# Side-chain choices for a minibinder against the fructose-specific EIIABC component

One arginine stands out at this site on the bacterial PTS system fructose-specific EIIABC component. It projects from a target helix and meets both helices of the starting design, a 70-residue minibinder.

Target sequence: MNLADNLRDGRILISIEGRTKADILKSMIAVLENQGIISNSEKLFADFLDRESKGSTGIGNGIAIPHVRSDQVQQLEYVFANSVEGVDFESLDGEPVHILFLMVAPAGSHGIHIKALARISRILNDEGTRVRLRKAATPDEIIQLIRDREEELG

Starting binder: SPTEEEKDEFLERLEDLLMEMFVEFMKKVEKLAEEIFGGPTAEKVVDQVWAAAEMAAIYIMDQAVKILNQ

Co-folded model of the target and the binder:
């Protein structure tokens, strides 16, 4: 999996301070719509809200991995966002979220979806990496941090 | 103590194992839910269990990394 390459196409939102969970999801989904990846952002937003209602994807350590399966995409699609101050994403540990890794997987891709989630968890399971991602001021910094981490993992 | 190379190999294979195991588990859950409930109820149950399985996979990977770094 090559997450850094998937983020190069303008898939990074820097400093999403002061936003609600709904506004954050809308902003990240809009990235995919503006690139022509999805055609119905309202439906996809509803799908994300439905998914969150089954259990928050705020997984602790300041991380959320909002994710859905959708027939609007033909491959795994990612959007990254950070927040220095933290946002209320209704995380399981009750703490602010500083790193969001949104993922949309093709319908019927449950296996690839599980593997991708496990991989993202492994990449972000390094405190140094999380601190730097949280504070990164440019998309290029984010991309390089993720690339360096991916290379470290082999 | 395991080498970094051994840790990375184990965790990479664990990603594949989690994928394989949860897909097979959810196939059984879907069959069971359809058999007992059917229709929209079966769909809701499957969706909820699948959401839990996704979070379990994340948690298992997190714990495996923590254990290997002790």
């Amino acid at each position: 999996m090559n997450l850094a390459d998937n983020l190069r196409d303008g898939r990074i939102l820097i400093s999403i301070e002061g936003r609600t969970k709904a506004d954050i999801l809308k902003s990240m989904i809009a990235v995919l719509e503006n690139q022509g990846i999805i055609s119905n952002s309202e439906k996809l937003f509803a799908d994300f809200l439905d998914r969150e209602s089954k259990g928050s994807t705020g997984i602790g350590n300041g991380i959320a991995i909002p994710h859905v399966r959708s027939d609007q995409v033909q491959q795994l699609e990612y959007v990254f966002a950070n927040s220095v101050e933290g946002v209320d994403f209704e995380s399981l540990d009750g703490e602010p979220v500083h790193i969001l890794f949104l993922m949309v997987a093709p319908a019927g891709s449950h296996g690839i979806h599980i593997k991708a989630l496990a991989r993202i968890s492994r990449i972000l399971n390094d405190e140094g990496t999380r601190v730097r991602l949280r504070k990164a001021a440019t998309p290029d910094e984010i991309i390089q941090l993720i690339r360096d981490r991916e290379e470290e993992l082999g | 103590s395991p080498t970094e190379e051994e840790k990375d190999e184990f965790l990479e294979r664990l990603e594949d194992l989690l994928m394989e195991m949860f897909v097979e588990f959810m196939k059984k859950v879907e069959k069971l839910a359809e058999e007992i409930f059917g229709g929209p109820t079966a769909e809701k149950v499957v969706d909820q269990v699948w959401a839990a399985a996704e979070m379990a996979a994340i948690y298992i990977m997190d714990q495996a990394v923590k254990i290997l770094n002790q």

Binder helix 1 surrounds that arginine, target R122, with D8, L11 and E15. Helix 2 adds M61 and sets E54 among target R51, H67 and R69. All structures and outcomes here are computed, and none is a laboratory measurement. Substitutions are in the binder, and each variant is compared with the baseline, the best design up to that point.

## 1. E15→Y and E54→S

This pair is predicted to be harmful. In the baseline, binder E15 forms salt bridges with target R119 and R122, and binder E54 with target R51 and R69. The variant has no reliable pose, plausibly because both arginine pairs lose a negative partner.

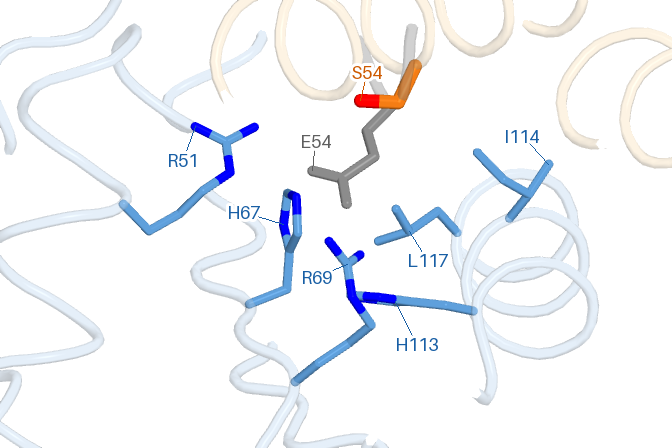
E54→S on the baseline pose near target R51, H67 and R69, with the old side chain gray, the new one orange and target residues blue. The close-ups each come from a single predicted structure, whose polar contacts are dashed; a bond that most other predictions lack is treated as absent in the text.

## 2. A51→Q, M55→S and A57→W

These helix 2 substitutions are predicted to be tolerated, without gain, and the baseline stays. The binder adopts a different pose. Its residue 51 leaves target R51 and K54 and grazes R122, while residue 55 loses target T57. Tryptophan at 57 rests on target I114, as alanine does.

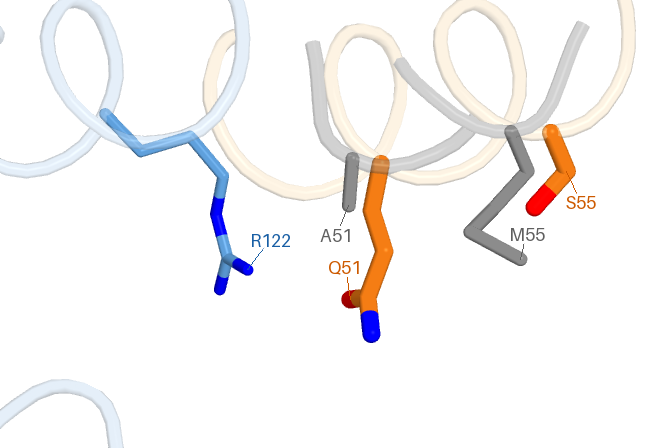
M55→S and A51→Q with target R122, the old binder overlaid on the new pose.

## 3. Q48→R, A51→Y and E54→D

The predicted effect is negative, and the binder's placement becomes uncertain. Baseline Q48 and A51 lie against target K54, where arginine could be repelled and tyrosine crowded. Aspartate keeps the charge of binder E54 but is one carbon shorter, perhaps too short to bridge target R51 and R69.

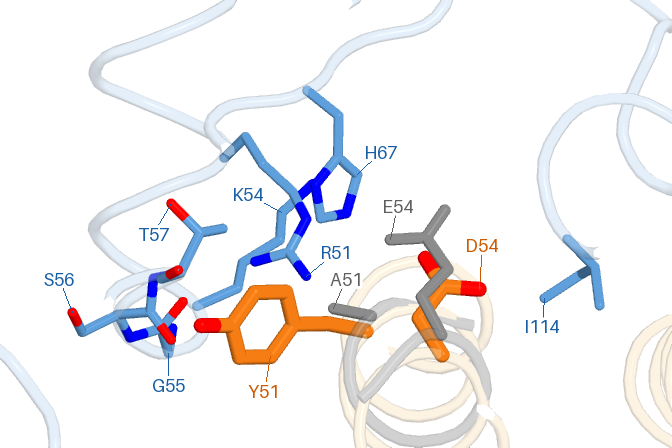
E54→D and A51→Y on the baseline pose, near target R51, K54 and H67.

## 4. D8→N, E12→S and M55→N

This combination is expected to enhance affinity greatly and becomes the baseline. Binder N8 trades a salt bridge with target R122 for a hydrogen bond and also bonds to the target E152 backbone. Binder S12 hydrogen-bonds to R122, which glutamate only brushes. On helix 2, N55 replaces packing against target T57 with a hydrogen bond to target R51. Compact polar groups seem to suit these arginines, though no substitution is tested alone.

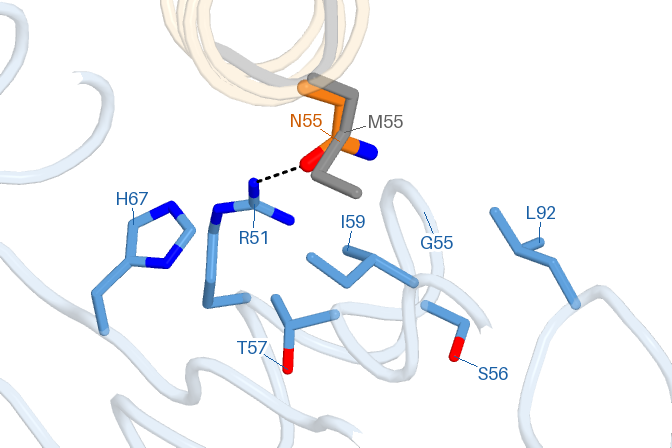
M55→N among target R51, G55, S56 and T57.

## 5. E15→Y and K66→T

Together these are predicted to be very damaging, and no dependable pose emerges. Binder K66 only skims target N61 and N125, whereas binder E15 pairs with target R119 and R122. Losing that charge, as in variant 1, is the likelier cause.

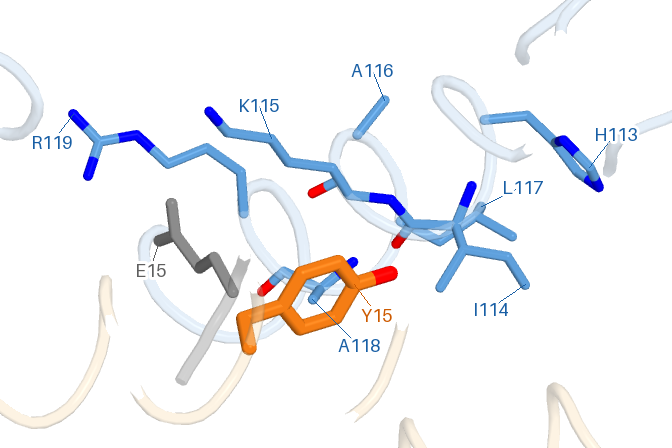
E15→Y on the baseline pose, beside target K115, A118 and R119.

## 6. V23→H and A51→K

This variant is expected to reduce affinity sharply, and its position is unresolved. Baseline V23 sits at the fringe, near target H110 and G111. Binder A51 fits against target R51 and K54, so lysine probably brings unwelcome bulk and positive charge.

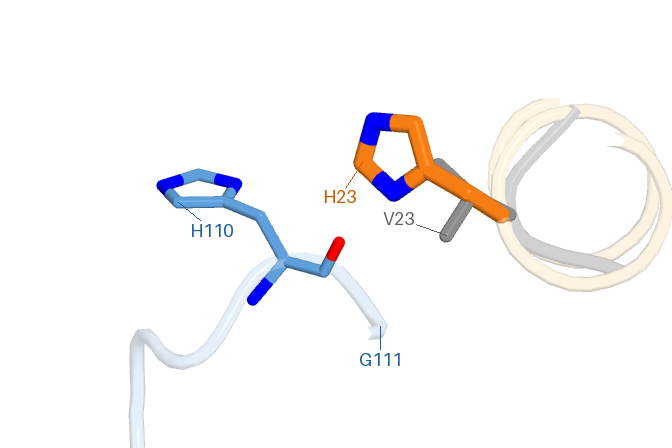
V23→H on the baseline pose, next to target H110 and G111.

## 7. L11→Q, Q48→Y and M61→H

A strongly negative effect is predicted, with no settled pose. Binder L11 and M61 normally press against target R122, and M61 also covers target A118 and S121. Polar replacements may spoil this packing, while tyrosine may forfeit binder Q48's hydrogen bond to the target K54 backbone.

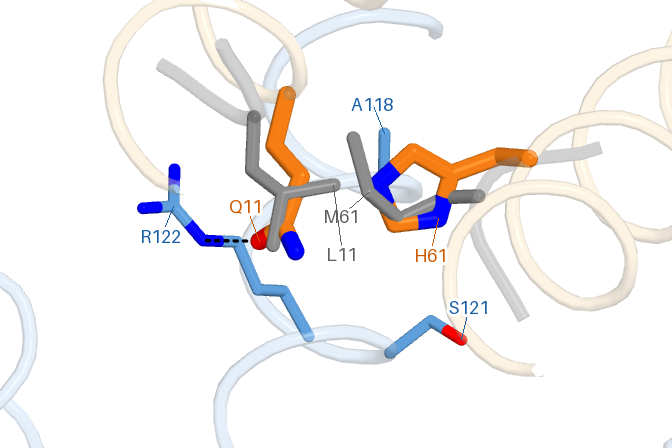
M61→H and L11→Q beside target A118, S121 and R122.

## 8. S12→Q and V65→Y

The two substitutions are predicted to be harmful. Both add contacts: binder Q12 hydrogen-bonds to target R119 as well as R122, and binder Y65 keeps target N125 while bonding to D126. Elsewhere, binder N8 loses a hydrogen bond to R122 and its packing against target L153, and binder D62 loses its backbone bond to N125. The larger side chains may gain locally by displacing their neighbors.

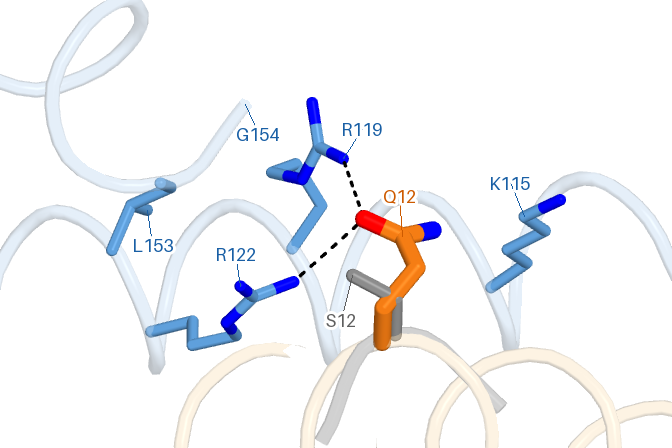
S12→Q near target K115, R119 and R122.

## 9. N8→I, N55→R and M61→V

This set is predicted to be severely damaging, leaving the binding mode unclear. Isoleucine cannot make binder N8's side-chain hydrogen bonds, and arginine at 55 would face the like charge of target R51. Valine may also lack methionine's reach toward target A118, S121 and R122.

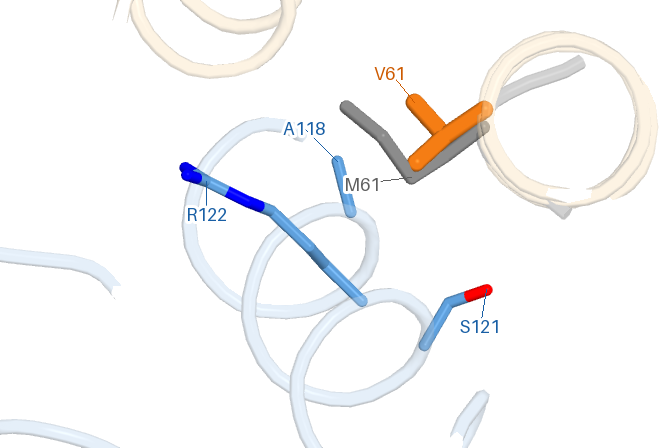
M61→V on the baseline pose, facing target A118, S121 and R122.

## 10. L11→Y, D47→Y and E54→W

These aromatic substitutions are expected to reduce affinity greatly, and the binder cannot be placed reliably. Baseline E54 bonds to target R51, H67 and H113, a network that tryptophan is unlikely to preserve. Tyrosine at 11 may also crowd target R122, while binder D47 has only a glancing contact with target K54 to lose.

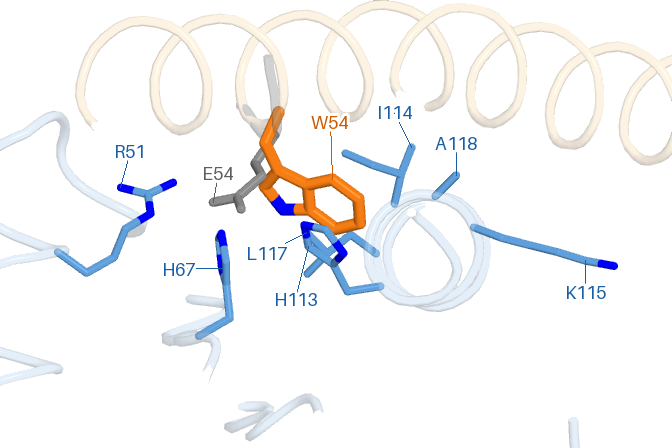
E54→W on the baseline pose, among target R51, H67, H113 and L117.

## 11. N8→K and M61→F

The predicted effect is strongly negative, with no trustworthy pose. Both binder positions contact target R122 in the baseline. Lysine would set a positive charge beside it, and a rigid phenyl ring may fit poorly where flexible methionine lies along the target helix.

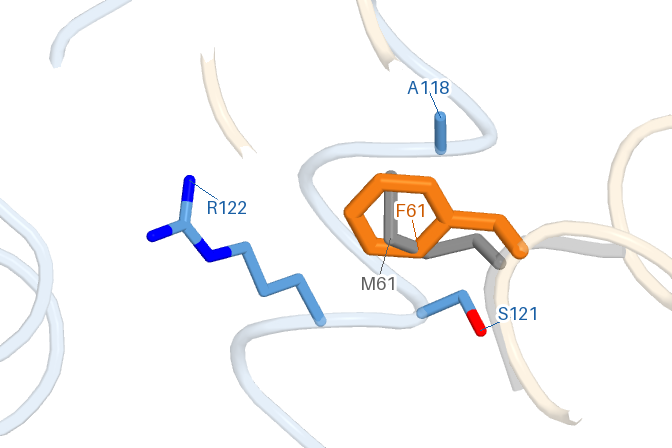
M61→F beside target A118, S121 and R122.

## 12. A57→R and D62→N

This helix 2 pair is predicted to be very harmful and yields no clear pose. Baseline A57 lightly touches target I114, and binder D62 hydrogen-bonds to target N125. Asparagine can still form such bonds, and variant 2 accommodates tryptophan at 57 in another pose, so suspicion falls on arginine's charge beside nonpolar I114.

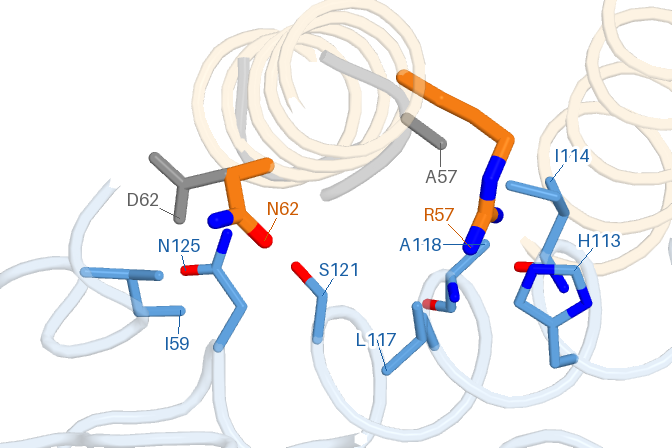
D62→N and A57→R on the baseline pose, near target I114, S121 and N125.

## 13. N8→D, M19→Q and W50→E

The trio is predicted to be advantageous and is carried forward. Binder D8 regains its salt bridge with target R122. Binder Q19 keeps methionine's packing against target G111 and K115 and adds a hydrogen bond to the H110 backbone. Binder E50 exchanges packing against target R69, H113 and I114 for a salt bridge with R69. Binder F22 also reaches target H113, while E54 loses some packing. Better polar pairing may explain the net gain.

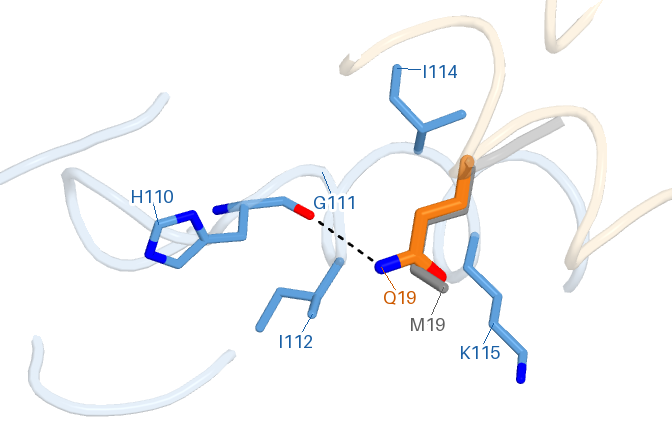
M19→Q near target H110, G111 and K115.

## 14. E15→W, A51→Y and N55→Q

Expected affinity is much reduced, and the pose is undetermined. Tryptophan removes the charge that binder E15 offers target R119 and R122. On helix 2, tyrosine may crowd target R51 and K54, and glutamine may misplace the amide that bonds to R51.

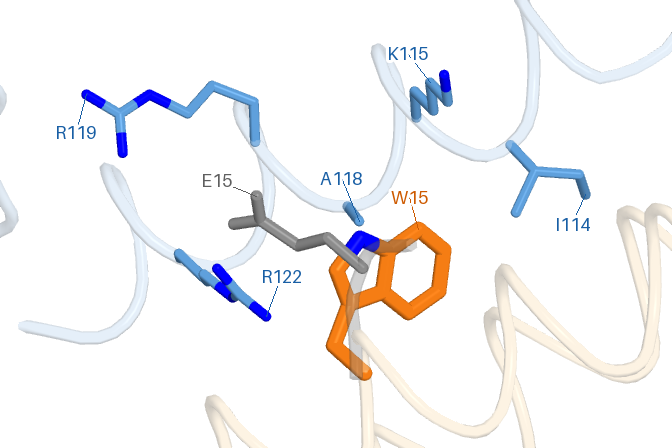
E15→W beside target K115, R119 and R122.

## 15. E50→W and D62→S

These substitutions are predicted to be helpful, and both enter the baseline. Binder W50 gives up the salt bridge and again covers target R69, H113 and I114. Binder S62 loses aspartate's hydrogen bonds to target N125. On helix 1, E15, Q19 and V23 gain packing against target K115, I114 and G111 respectively, while F22 leaves target H113.

The binder may sit more snugly overall. Since variant 13 improves while removing W50, tryptophan cannot simply be given the credit.

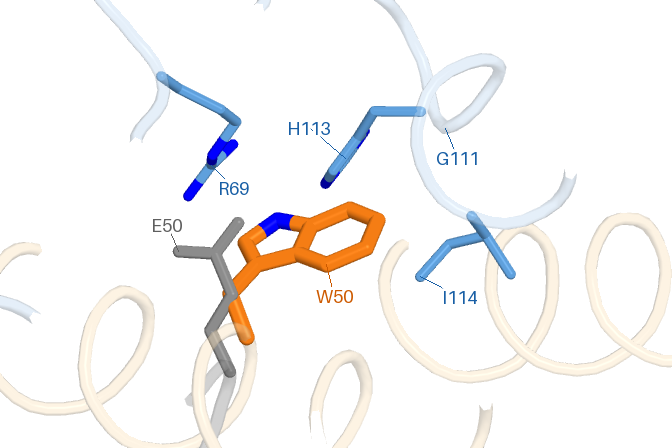
E50→W near target R69, H113 and I114.

## 16. E15→P and E54→F

This variant is predicted to be highly damaging, with no credible pose. The two binder glutamates supply salt bridges to target R51, R69, R119 and R122, which neither replacement can form. Proline may also distort helix 1.

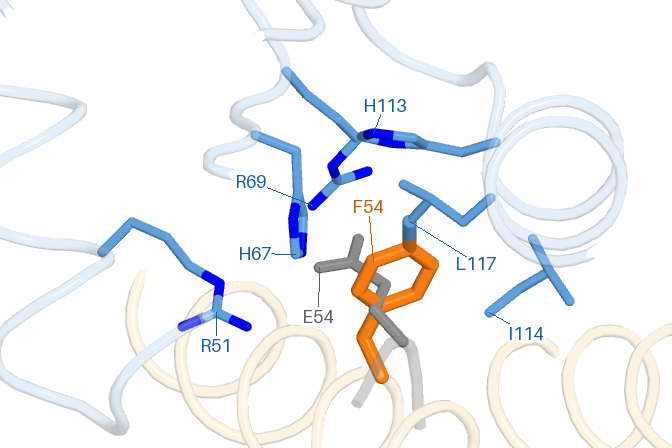
E54→F among target R51, H67, R69 and H113.

## 17. Q19→M and N55→Q

A large negative effect is predicted. Binder M19 retains target G111 and K115 but lacks glutamine's contacts with I112 and I114 and its hydrogen bond, which in this baseline goes to the K115 backbone. Binder Q55 bonds to the target S56 backbone instead of R51 and the G55 backbone. Binder E15, V23 and W50 also lose packing. Because earlier baselines carry M19, the longer amide at 55 is a plausible cause, though it is not isolated.

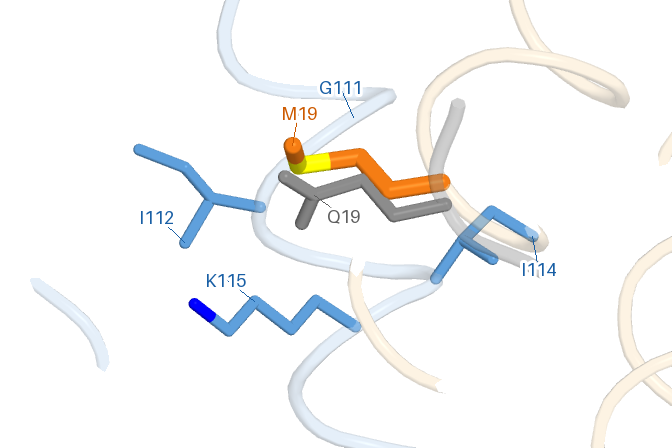
Q19→M beside target G111, I112, I114 and K115.

## What the target favors

Variant 15 is the best design overall, with a strongly positive predicted effect relative to the start. Its net substitutions are E12→S, M19→Q, M55→N and D62→S.

Final binder: SPTEEEKDEFLSRLEDLLQEMFVEFMKKVEKLAEEIFGGPTAEKVVDQVWAAAENAAIYIMSQAVKILNQ

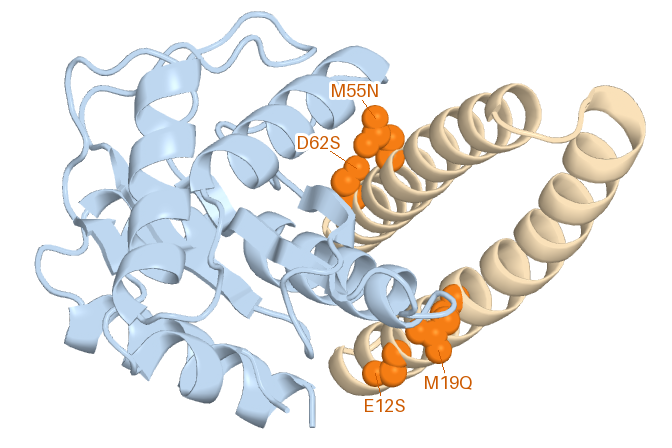
The final complex, with the target pale blue, the binder pale orange and side chains that differ from the start as orange spheres.

The predictions favor glutamates at binder positions 15 and 54, one facing target R119 and R122, the other target R51, R69, H67 and H113. Around target R122, they favor aspartate or asparagine at binder position 8, serine at 12, and nonpolar packing from L11 and M61. Binder Q19 and N55 provide amides that reach the target backbone, while small A51 fits against target R51 and K54. Positions 50 and 62 appear more adaptable, with tryptophan and serine in the best combination.

Substitutions always come in groups here, so single-position preferences remain inferences. The predictions argue against removing or shortening either glutamate, lengthening N55, replacing L11 or M61 with polar or aromatic residues, and adding positive charge to a binder face that meets so many arginines and lysines.